Engineer: The target is the Ltp-like HTH region domain-containing protein, a putative host cell surface-exposed lipoprotein from the Terrabacteria group.

Target sequence: MSAFSREGLIEQLEYEGFSAADATFAVDSITVDWNVQAAKSAQDYLEMSGFSRSGLIEQLVYEGFTPAQAEYGVAAAGL

Starting nanobody, numbered sequentially along the chain: EVQLVESGGGLVQAGGSLRLSCVASGINIALYVIAWYRQPPGNERDWVATIVLDLTKYADSVKGRFTVSRDNAKNTLYLQMNSLEPEDTATYYCWDQLSDIWGQGTLVTVSS

Predicted complex (target, then binder):
Amino acid sequence: MSAFSREGLIEQLEYEGFSAADATFAVDSITVDWNVQAAKSAQDYLEMSGFSRSGLIEQLVYEGFTPAQAEYGVAAAGL
Amino acid sequence: EVQLVESGGGLVQAGGSLRLSCVASGINIALYVIAWYRQPPGNERDWVATIVLDLTKYADSVKGRFTVSRDNAKNTLYLQMNSLEPEDTATYYCWDQLSDIWGQGTLVTVSS
């Protein structure tokens, strides 16, 4: 299972060989609900281990979600 | 719900060609990041190619031999495989990176 922040998806495309400019353009041109992605990421982490609310928010921000997206995702996962 | 269904696999002799299809439902394939992966027998899945918008990238092992294309009217992604080698033998999957949905796969066997 995986979920992507905006920055995480850009990095995935760069790993696949797209230039930074092309990866950024593509990610900003496709349809993504980043709050839904944050919720998926938070749920995945909670299935694997326990987190405090603040600890999980910090983890999602580390993965490249904005603080608002991380707060949304953690709340959607039940914390 | 998002579904991806691969088809077009089969047995082919080395040097031959095959075209795989990945039919999508629940998403507009033109607005998503779709990749082809393959899993050789007894091995892990390897990246083959990715398409996003009109941009494509290929693994070095398939460059010049494989081509990805998209038919938006049919919501279908294609993988044209030319100059096939026995090392291309694998189950081929399409993957929607955002939904993390994989198809069930289609087996390609390349005989010498």
């Amino acid at each position: 299972m995986s979920a992507f922040s905006r920055e995480g998806l850009i990095e995935q495309l760069e790993y696949e060989g797209f230039s930074a400019a092309d990866a950024t353009f593509a990610v900003d041109s496709i349809t993504v609900d980043w709050n839904v992605q944050a919720a998926k990421s938070a749920q995945d982490y909670l299935e694997m281990s326990g987190f405090s609310r603040s600890g999980l928010i910090e983890q999602l921000v580390y993965e490249g979600f904005t603080p608002a997206q991380a707060e949304y995702g953690v709340a959607a996962a039940g914390l | 719900e998002v579904q991806l269904v691969e088809s077009g696999g089969g047995l082919v002799q080395a040097g031959g060609s095959l075209r795989l299809s990945c039919v999508a439902s629940g998403i507009n394939i033109a607005l998503y990041v779709i990749a082809w992966y393959r899993q050789p027998p007894g091995n892990e899945r390897d990246w083959v190619a990715t398409i996003v918008l009109d941009l494509t990238k290929y693994a070095d092992s398939v460059k010049g031999r494989f081509t990805v294309s998209r038919d938006n009217a049919k919501n279908t992604l294609y993988l044209q495989m030319n100059s096939l080698e026995p090392e291309d033998t694998a189950t081929y999957y399409c993957w929607d990176q955002l939904s993390d949905i994989w198809g069930q796969g289609t087996l390609v066997t390349v005989s010498s």

Analyst: Every structure and binding outcome here comes from prediction rather than measurement.

Engineer: The first round puts glutamine in place of Leu98, in the binder's CDR3. Is that an upgrade for binding?

Analyst: Leu98 rests against the target's Leu9 and Val32, and its backbone hydrogen-bonds to Gln37. No, it's a predicted downgrade, so leucine stays. The variant has no reliable bound arrangement, probably because a polar amide is a poor match for that greasy patch.

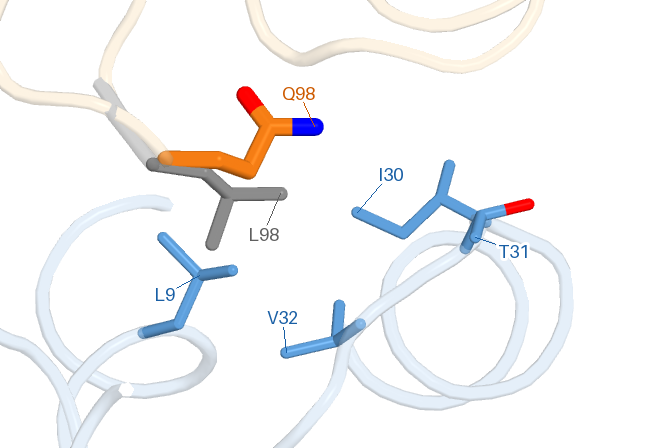
Glutamine in place of binder Leu98, overlaid on the earlier pose near target Leu9, Ile30 and Val32, with the old side chain gray, the new one orange and target residues blue. Here and below, any dashes link polar atoms that lie close in one sampled model; some don't hold up in repeat predictions, and the text doesn't count them.

Engineer: Would you expect asparagine in place of Asp100, also in CDR3, to help the binder engage?

Analyst: Asp100 only grazes the target's Met1, Ser2 and Lys40. No, predicted engagement seems unaffected. Asparagine hydrogen-bonds to the backbone of Met1, but that apparently adds little here, and the mutation is not kept.

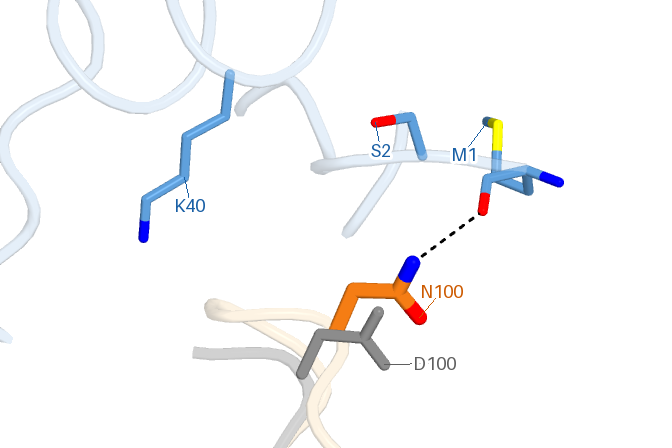
Asparagine in place of binder Asp100, with target Met1, Ser2 and Lys40.

Engineer: Is asparagine in place of Leu31, in CDR1, likely to make the binder stickier?

Analyst: Leu31 just brushes the target's Ile30 and Thr31. Yes, it is predicted to be stickier, and this becomes the best design so far. Asn31 settles against both residues and hydrogen-bonds to the Thr31 backbone, while binder Tyr37 gains a hydrogen bond to target Glu16. This loop, with its accessible backbone, may suit something less greasy than leucine.

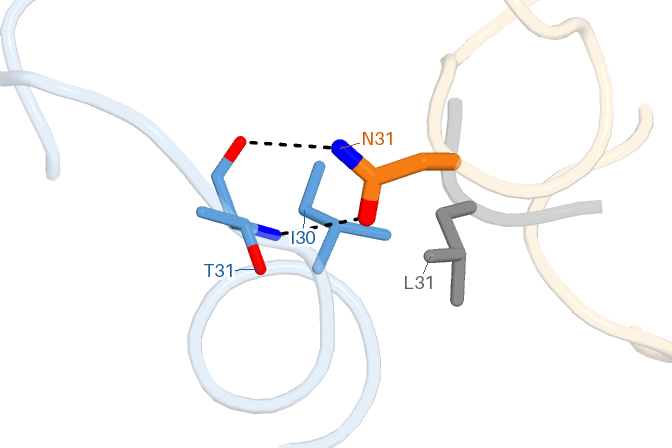
Asparagine in place of binder Leu31, beside target Ile30 and Thr31.

Engineer: What's the verdict on serine in place of that Asn31?

Analyst: Against asparagine, with its hold on target Ile30 and Thr31, the prediction is neutral, so Asn31 stays. Serine only skims Ile30, and the bond from binder Tyr37 to target Glu16 disappears. That suggests the earlier gain owes more to removing leucine than to those particular hydrogen bonds.

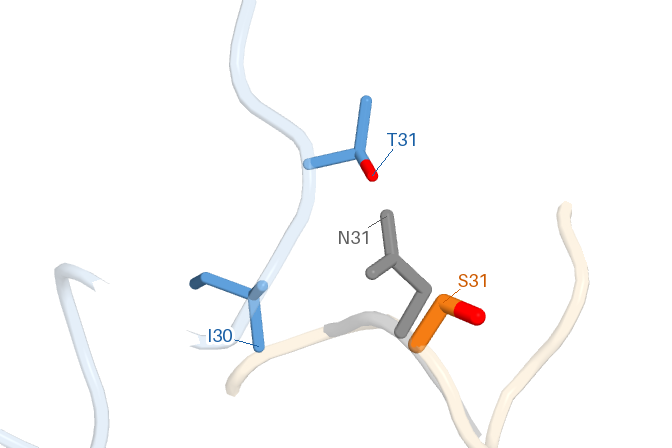
Serine in place of binder Asn31, beside target Ile30 and Thr31.

Engineer: How do glutamine in place of Asn31 and threonine in place of Asp100 affect the favourability of binding?

Analyst: Asn31 bonds to the target's Thr31 backbone, and Asp100 hardly reaches its Ser2. Computed favourability is about the same, and neither mutation is kept. Both new side chains make only glancing contact. Binder Lys57 gains a hydrogen bond to the target's Gly17 backbone, perhaps offsetting the lost contacts of binder Tyr37 and Trp95 with target Glu16 and Phe4.

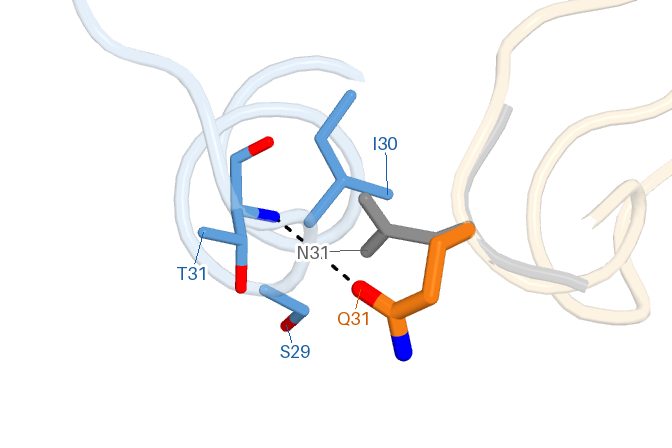
Glutamine in place of binder Asn31, with target Ser29, Ile30 and Thr31.

Engineer: Weaker or stronger: the binder with aspartate in place of Thr50, in CDR2?

Analyst: Thr50 hydrogen-bonds to the target's Glu16 and lies against both it and Phe18. Far weaker, by prediction, with no convincing complex. The likely cause is that aspartate replaces a hydrogen-bond donor with a negative charge right beside the negative Glu16. Threonine stays.

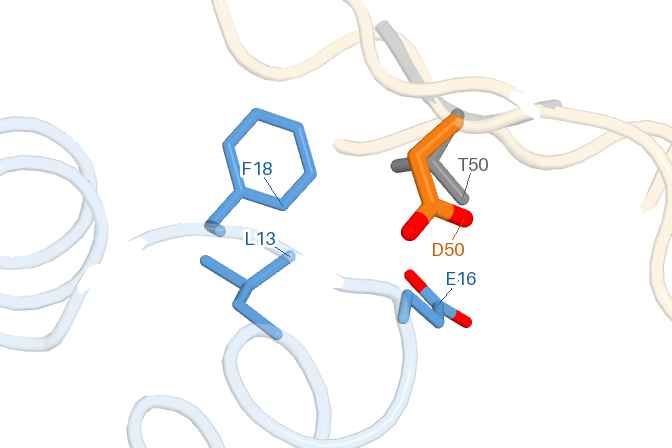
Aspartate in place of binder Thr50, overlaid on the earlier pose near target Leu13, Glu16 and Phe18.

Engineer: Is tryptophan in place of Val33, with histidine in place of Ala35, an upgrade over the best design so far?

Analyst: In CDR1, Val33 lightly touches the target's Leu9, Leu13 and Ile30, and Ala35 just reaches its Glu16. No, it's a large predicted downgrade, and the pair is dropped. No dependable pose emerges. There may be too little room for bulky rings, though either mutation could be responsible.

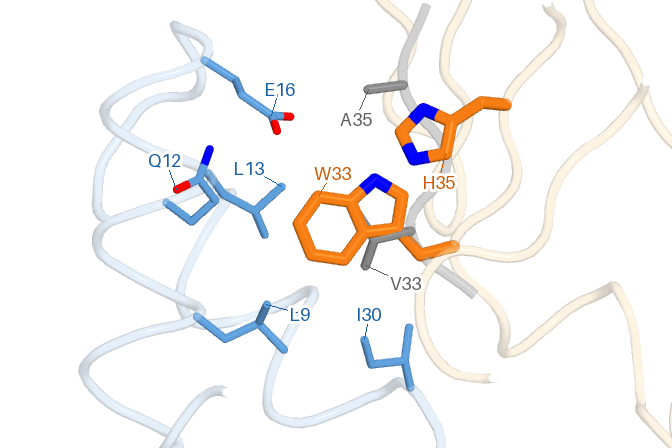
Tryptophan and histidine in place of binder Val33 and Ala35, with target Leu9, Leu13, Glu16 and Ile30.

Engineer: Would you expect histidine in place of Leu53, plus glycine in place of Leu98, to help?

Analyst: Leu53, in CDR2, covers the target's Phe25, Ala26, Ser29 and Ile30, while Leu98 meets its Leu9 and Val32. No, the pair is expected to hinder engagement, so both leucines stay. The binder cannot be placed with confidence. Losing hydrophobic packing is a plausible reason, but the two effects can't be separated.

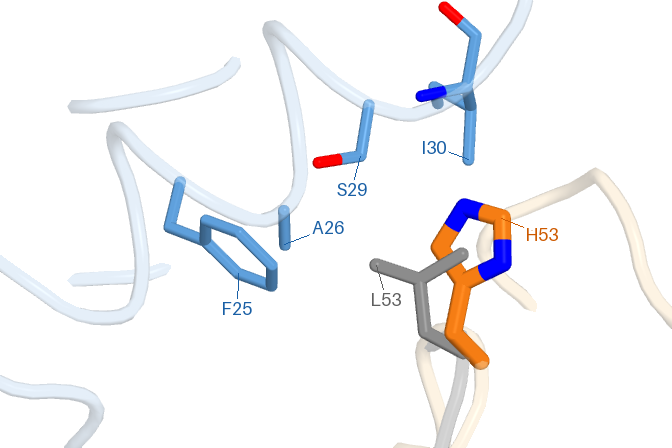
Histidine in place of binder Leu53, overlaid on the earlier pose near target Phe25, Ala26, Ser29 and Ile30.

Engineer: With Asn31 now present, is asparagine in place of Asp100 likely to make the binder stickier?

Analyst: Here Asp100 only brushes the target's Ser2. Yes, likely stickier according to the prediction, and Asn100 joins Asn31 in the best design so far. It nestles against target Met1 and hydrogen-bonds to its backbone, while binder Leu98 picks up target Ile30. That added packing may be why a previously neutral mutation now helps: an effect can depend on the rest of the binder.

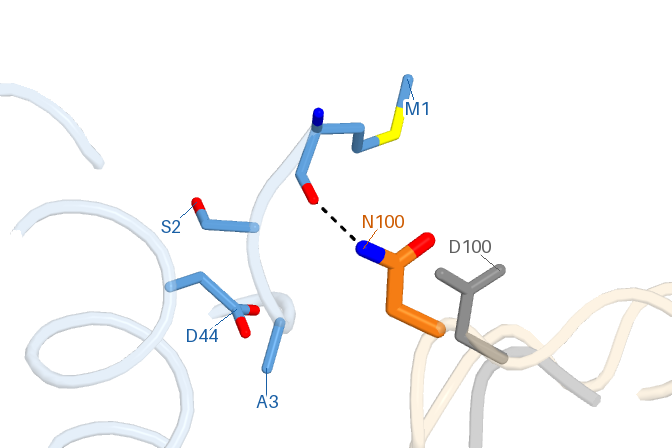
Asparagine in place of binder Asp100, with target Met1, Ser2, Ala3 and Asp44.

Engineer: Your verdict on isoleucine in place of Lys57 and aspartate in place of Gln97?

Analyst: Lys57, in CDR2, lies along the target's Gly17 and Phe18. Gln97, in CDR3, contacts its Phe4 and hydrogen-bonds to Glu16. The pair is predicted to be strongly detrimental and is discarded. There is no trustworthy pose to inspect. As at position 50, aspartate may be repelled by Glu16, although isoleucine could contribute too.

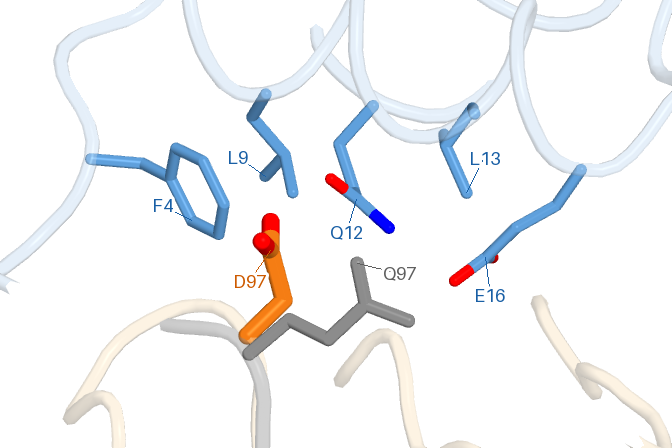
Aspartate in place of binder Gln97, overlaid on the earlier pose near target Phe4, Gln12 and Glu16.

Engineer: What happens to the favourability of binding with histidine in place of Asn31 and phenylalanine in place of Leu98?

Analyst: Asn31 holds the target's Ile30 and Thr31, and Leu98 sits on its Leu9, Ile30 and Val32. Computed favourability goes down, so neither is kept. His31 makes only faint contact. Phe98 reaches target Trp34 and leans on Gln37 but gives up Ile30, and other contacts shift. The rings may disturb the fit, even though new hydrogen bonds appear elsewhere.

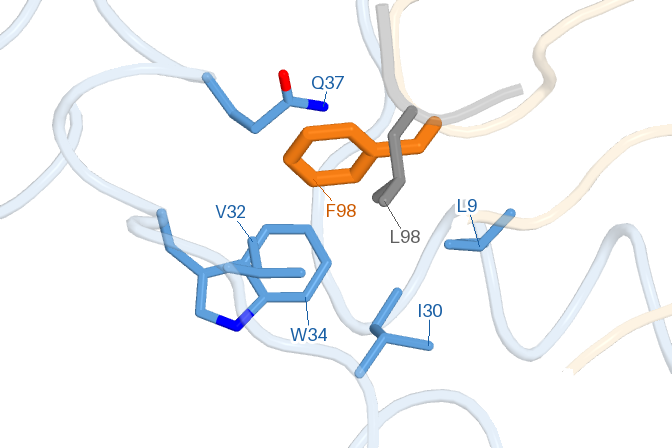
Phenylalanine in place of binder Leu98, with target Leu9, Ile30, Val32, Trp34 and Gln37.

Engineer: Weaker or stronger with proline in place of Asn31 and valine in place of Leu53?

Analyst: Asn31 bonds to the target's Thr31, and Leu53 contacts its Phe25, Ala26 and Ile30. Neither, as modelled, so the best design so far stands. Pro31 merely grazes Ile30, and Val53 keeps only Ala26. Binder Leu98 gains target Trp34, which might compensate, but the contacts don't fully explain this tolerance.

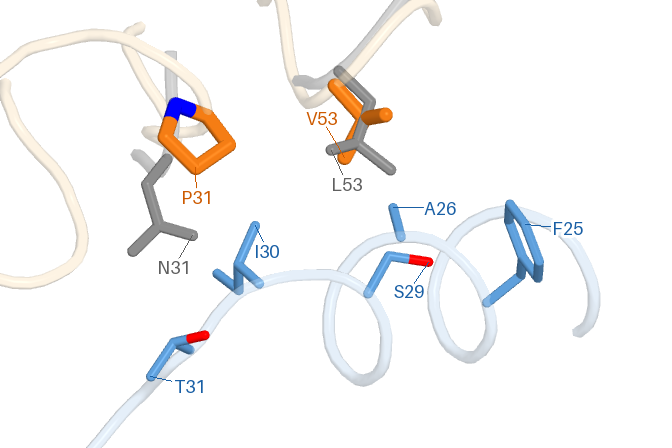
Valine and proline in place of binder Leu53 and Asn31, with target Phe25, Ala26, Ile30 and Thr31.

Engineer: Is glutamine in place of Lys57, with methionine in place of Gln97, an upgrade?

Analyst: Lys57 rests on the target's Gly17 and Phe18, while Gln97 meets its Phe4 and bonds to Glu16. Yes, it's a predicted upgrade, and both carry forward. Gln57 keeps the packing and adds a hydrogen bond to the Gly17 backbone. Met97 lightly touches target residues including Phe4, Leu9 and Gln12.

Elsewhere, binder Leu53 gains target Ser29 and the Leu98 backbone bonds to target Lys40, while binder Asn31 loosens and Tyr37 loses its bonds to target Gln12 and Glu16. The new bond at 57 or a greasier residue at 97 could explain the gain, but this round can't say which.

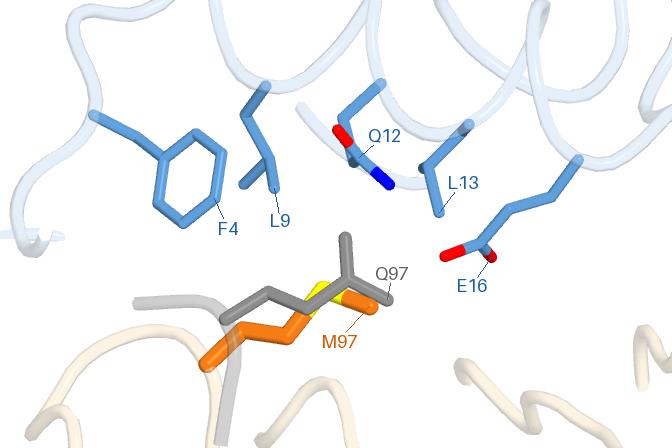
Methionine in place of binder Gln97, with target Phe4, Leu9, Gln12, Leu13 and Glu16.

Engineer: Would you expect leucine in place of Asn31 and arginine in place of Gln57 to help?

Analyst: Asn31 now only skims the target's Ile30 and Thr31, and Gln57 holds its Gly17 and Phe18. No, they are expected to hinder engagement, and both are dropped. Leu31 touches just as lightly, while Arg57 keeps glutamine's contacts and adds target Glu16, so the contacts don't explain the loss. Leucine's earlier showing at 31 makes it a suspect, without clearing arginine.

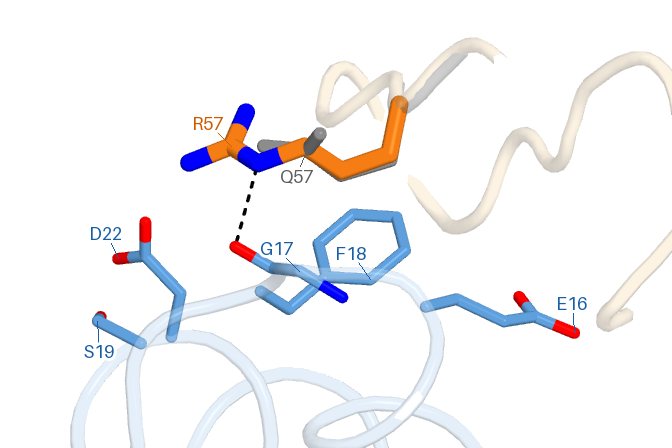
Arginine in place of binder Gln57, with target Glu16, Gly17 and Phe18.

Engineer: Is isoleucine in place of Leu98 likely to make the binder stickier?

Analyst: Leu98 now sits against the target's Val32, with backbone hydrogen bonds to its Gln37 and Lys40. No, predicted binding is unchanged, and the mutation isn't adopted in this round. Isoleucine keeps Val32 but loses those bonds, while binder Gln57 and Met97 gain packing on target Glu16 and Phe4. A similarly sized aliphatic side chain seems to serve equally well.

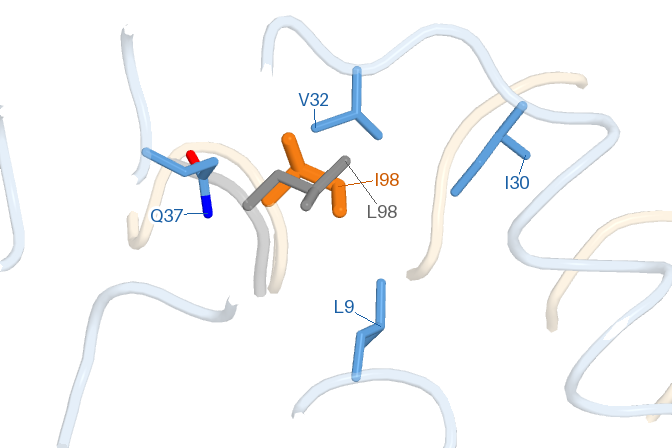
Isoleucine in place of binder Leu98, with target Leu9, Ile30, Val32 and Gln37.

Engineer: And the verdict on phenylalanine in place of Leu53?

Analyst: Leu53 spans the target's Phe25, Ala26, Ser29 and Ile30, at the end of a helix. Detrimental, in the prediction, so leucine stays. Phenylalanine loses Ile30 and keeps the rest, and extra packing by binder Val52 and Met97 doesn't rescue it. A rigid ring may follow this surface less well than a smaller, branched side chain.

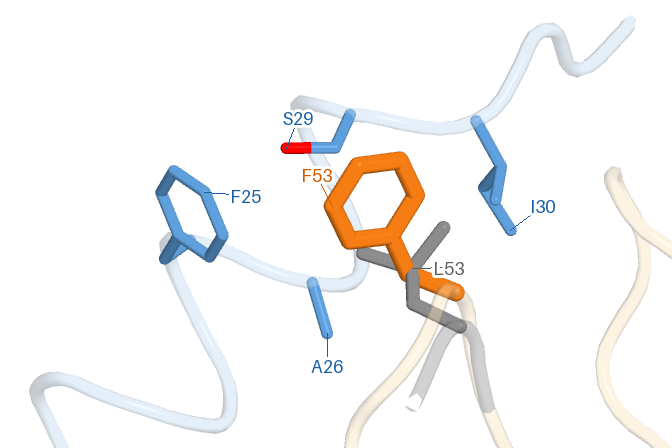
Phenylalanine in place of binder Leu53, with target Phe25, Ala26, Ser29 and Ile30.

Engineer: How is the favourability of binding affected by histidine in place of Tyr32 together with isoleucine in place of Leu98?

Analyst: Tyr32, in CDR1, has no consistent contact with the target, and Leu98 meets target Val32, Gln37 and Lys40. Computed favourability goes up, making this the best design so far. Ile98 keeps Val32 and the backbone bond to Gln37. Binder Asn31 regains target Thr31, and Met97 settles onto target Phe4 and Leu9.

Isoleucine alone is neutral on the same design, so His32 appears to matter, by itself or in combination. It makes no lasting target contact either, so its effect may be indirect, perhaps through the shape of CDR1.

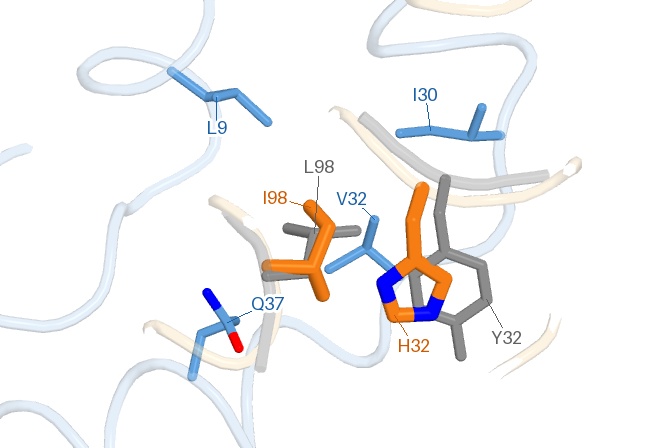
Isoleucine and histidine in place of binder Leu98 and Tyr32, with target Leu9, Ile30, Val32 and Gln37.

Engineer: Weaker or stronger with glutamine in place of Ile98?

Analyst: Ile98 presses on the target's Val32 and bonds through its backbone to Gln37. Weaker, as predicted, so isoleucine stays. Gln98 makes backbone bonds to target Gln37 and Lys40 but loses Val32, and binder Asn31 lets go of target Ile30 and Thr31. As in the first round, hydrophobic packing seems to be what this side chain must supply.

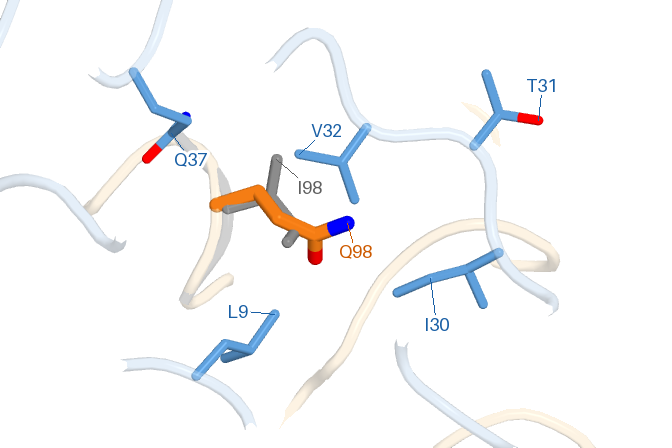
Glutamine in place of binder Ile98, with target Leu9, Ile30, Thr31, Val32 and Gln37.

Engineer: Which design is best overall?

Analyst: The one carrying Asn31, His32, Gln57, Met97, Ile98 and Asn100. It is predicted to bind far better than the starting nanobody, with a confidently modelled interface.

Its sequence is: EVQLVESGGGLVQAGGSLRLSCVASGINIANHVIAWYRQPPGNERDWVATIVLDLTQYADSVKGRFTVSRDNAKNTLYLQMNSLEPEDTATYYCWDMISNIWGQGTLVTVSS

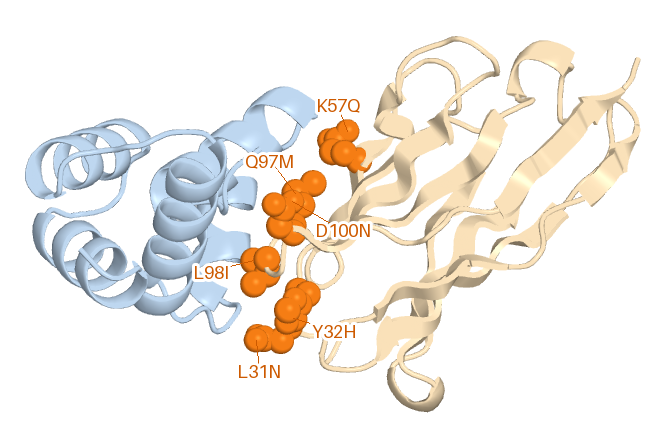
The whole final complex, with the target pale blue, the binder pale orange and side chains that differ from the start as orange spheres.

Engineer: So what does this target want from a binder?

Analyst: The predictions favor hydrophobic packing edged with neutral hydrogen-bonding groups. Binder Thr50 bonds to target Glu16, with framework Trp47 alongside. Binder Val52, Leu53 and Leu55 cover the target surface around Phe18, Phe25 and Ala26. In CDR3, Trp95 and Met97 gather around target Phe4, and position 98 does best with leucine or isoleucine against target Val32.

The amides of binder Asn31, Gln57 and Asn100 reach the target backbone at Thr31, Gly17 and Met1, though serine also serves at 31. Gln57 and Met97 are supported only as a pair, and His32 only alongside Ile98.

The predictions disfavor aspartate near target Glu16, most clearly at binder position 50, as well as glutamine at 98, phenylalanine at 53, leucine at 31, and bulky rings at 33 and 35 together.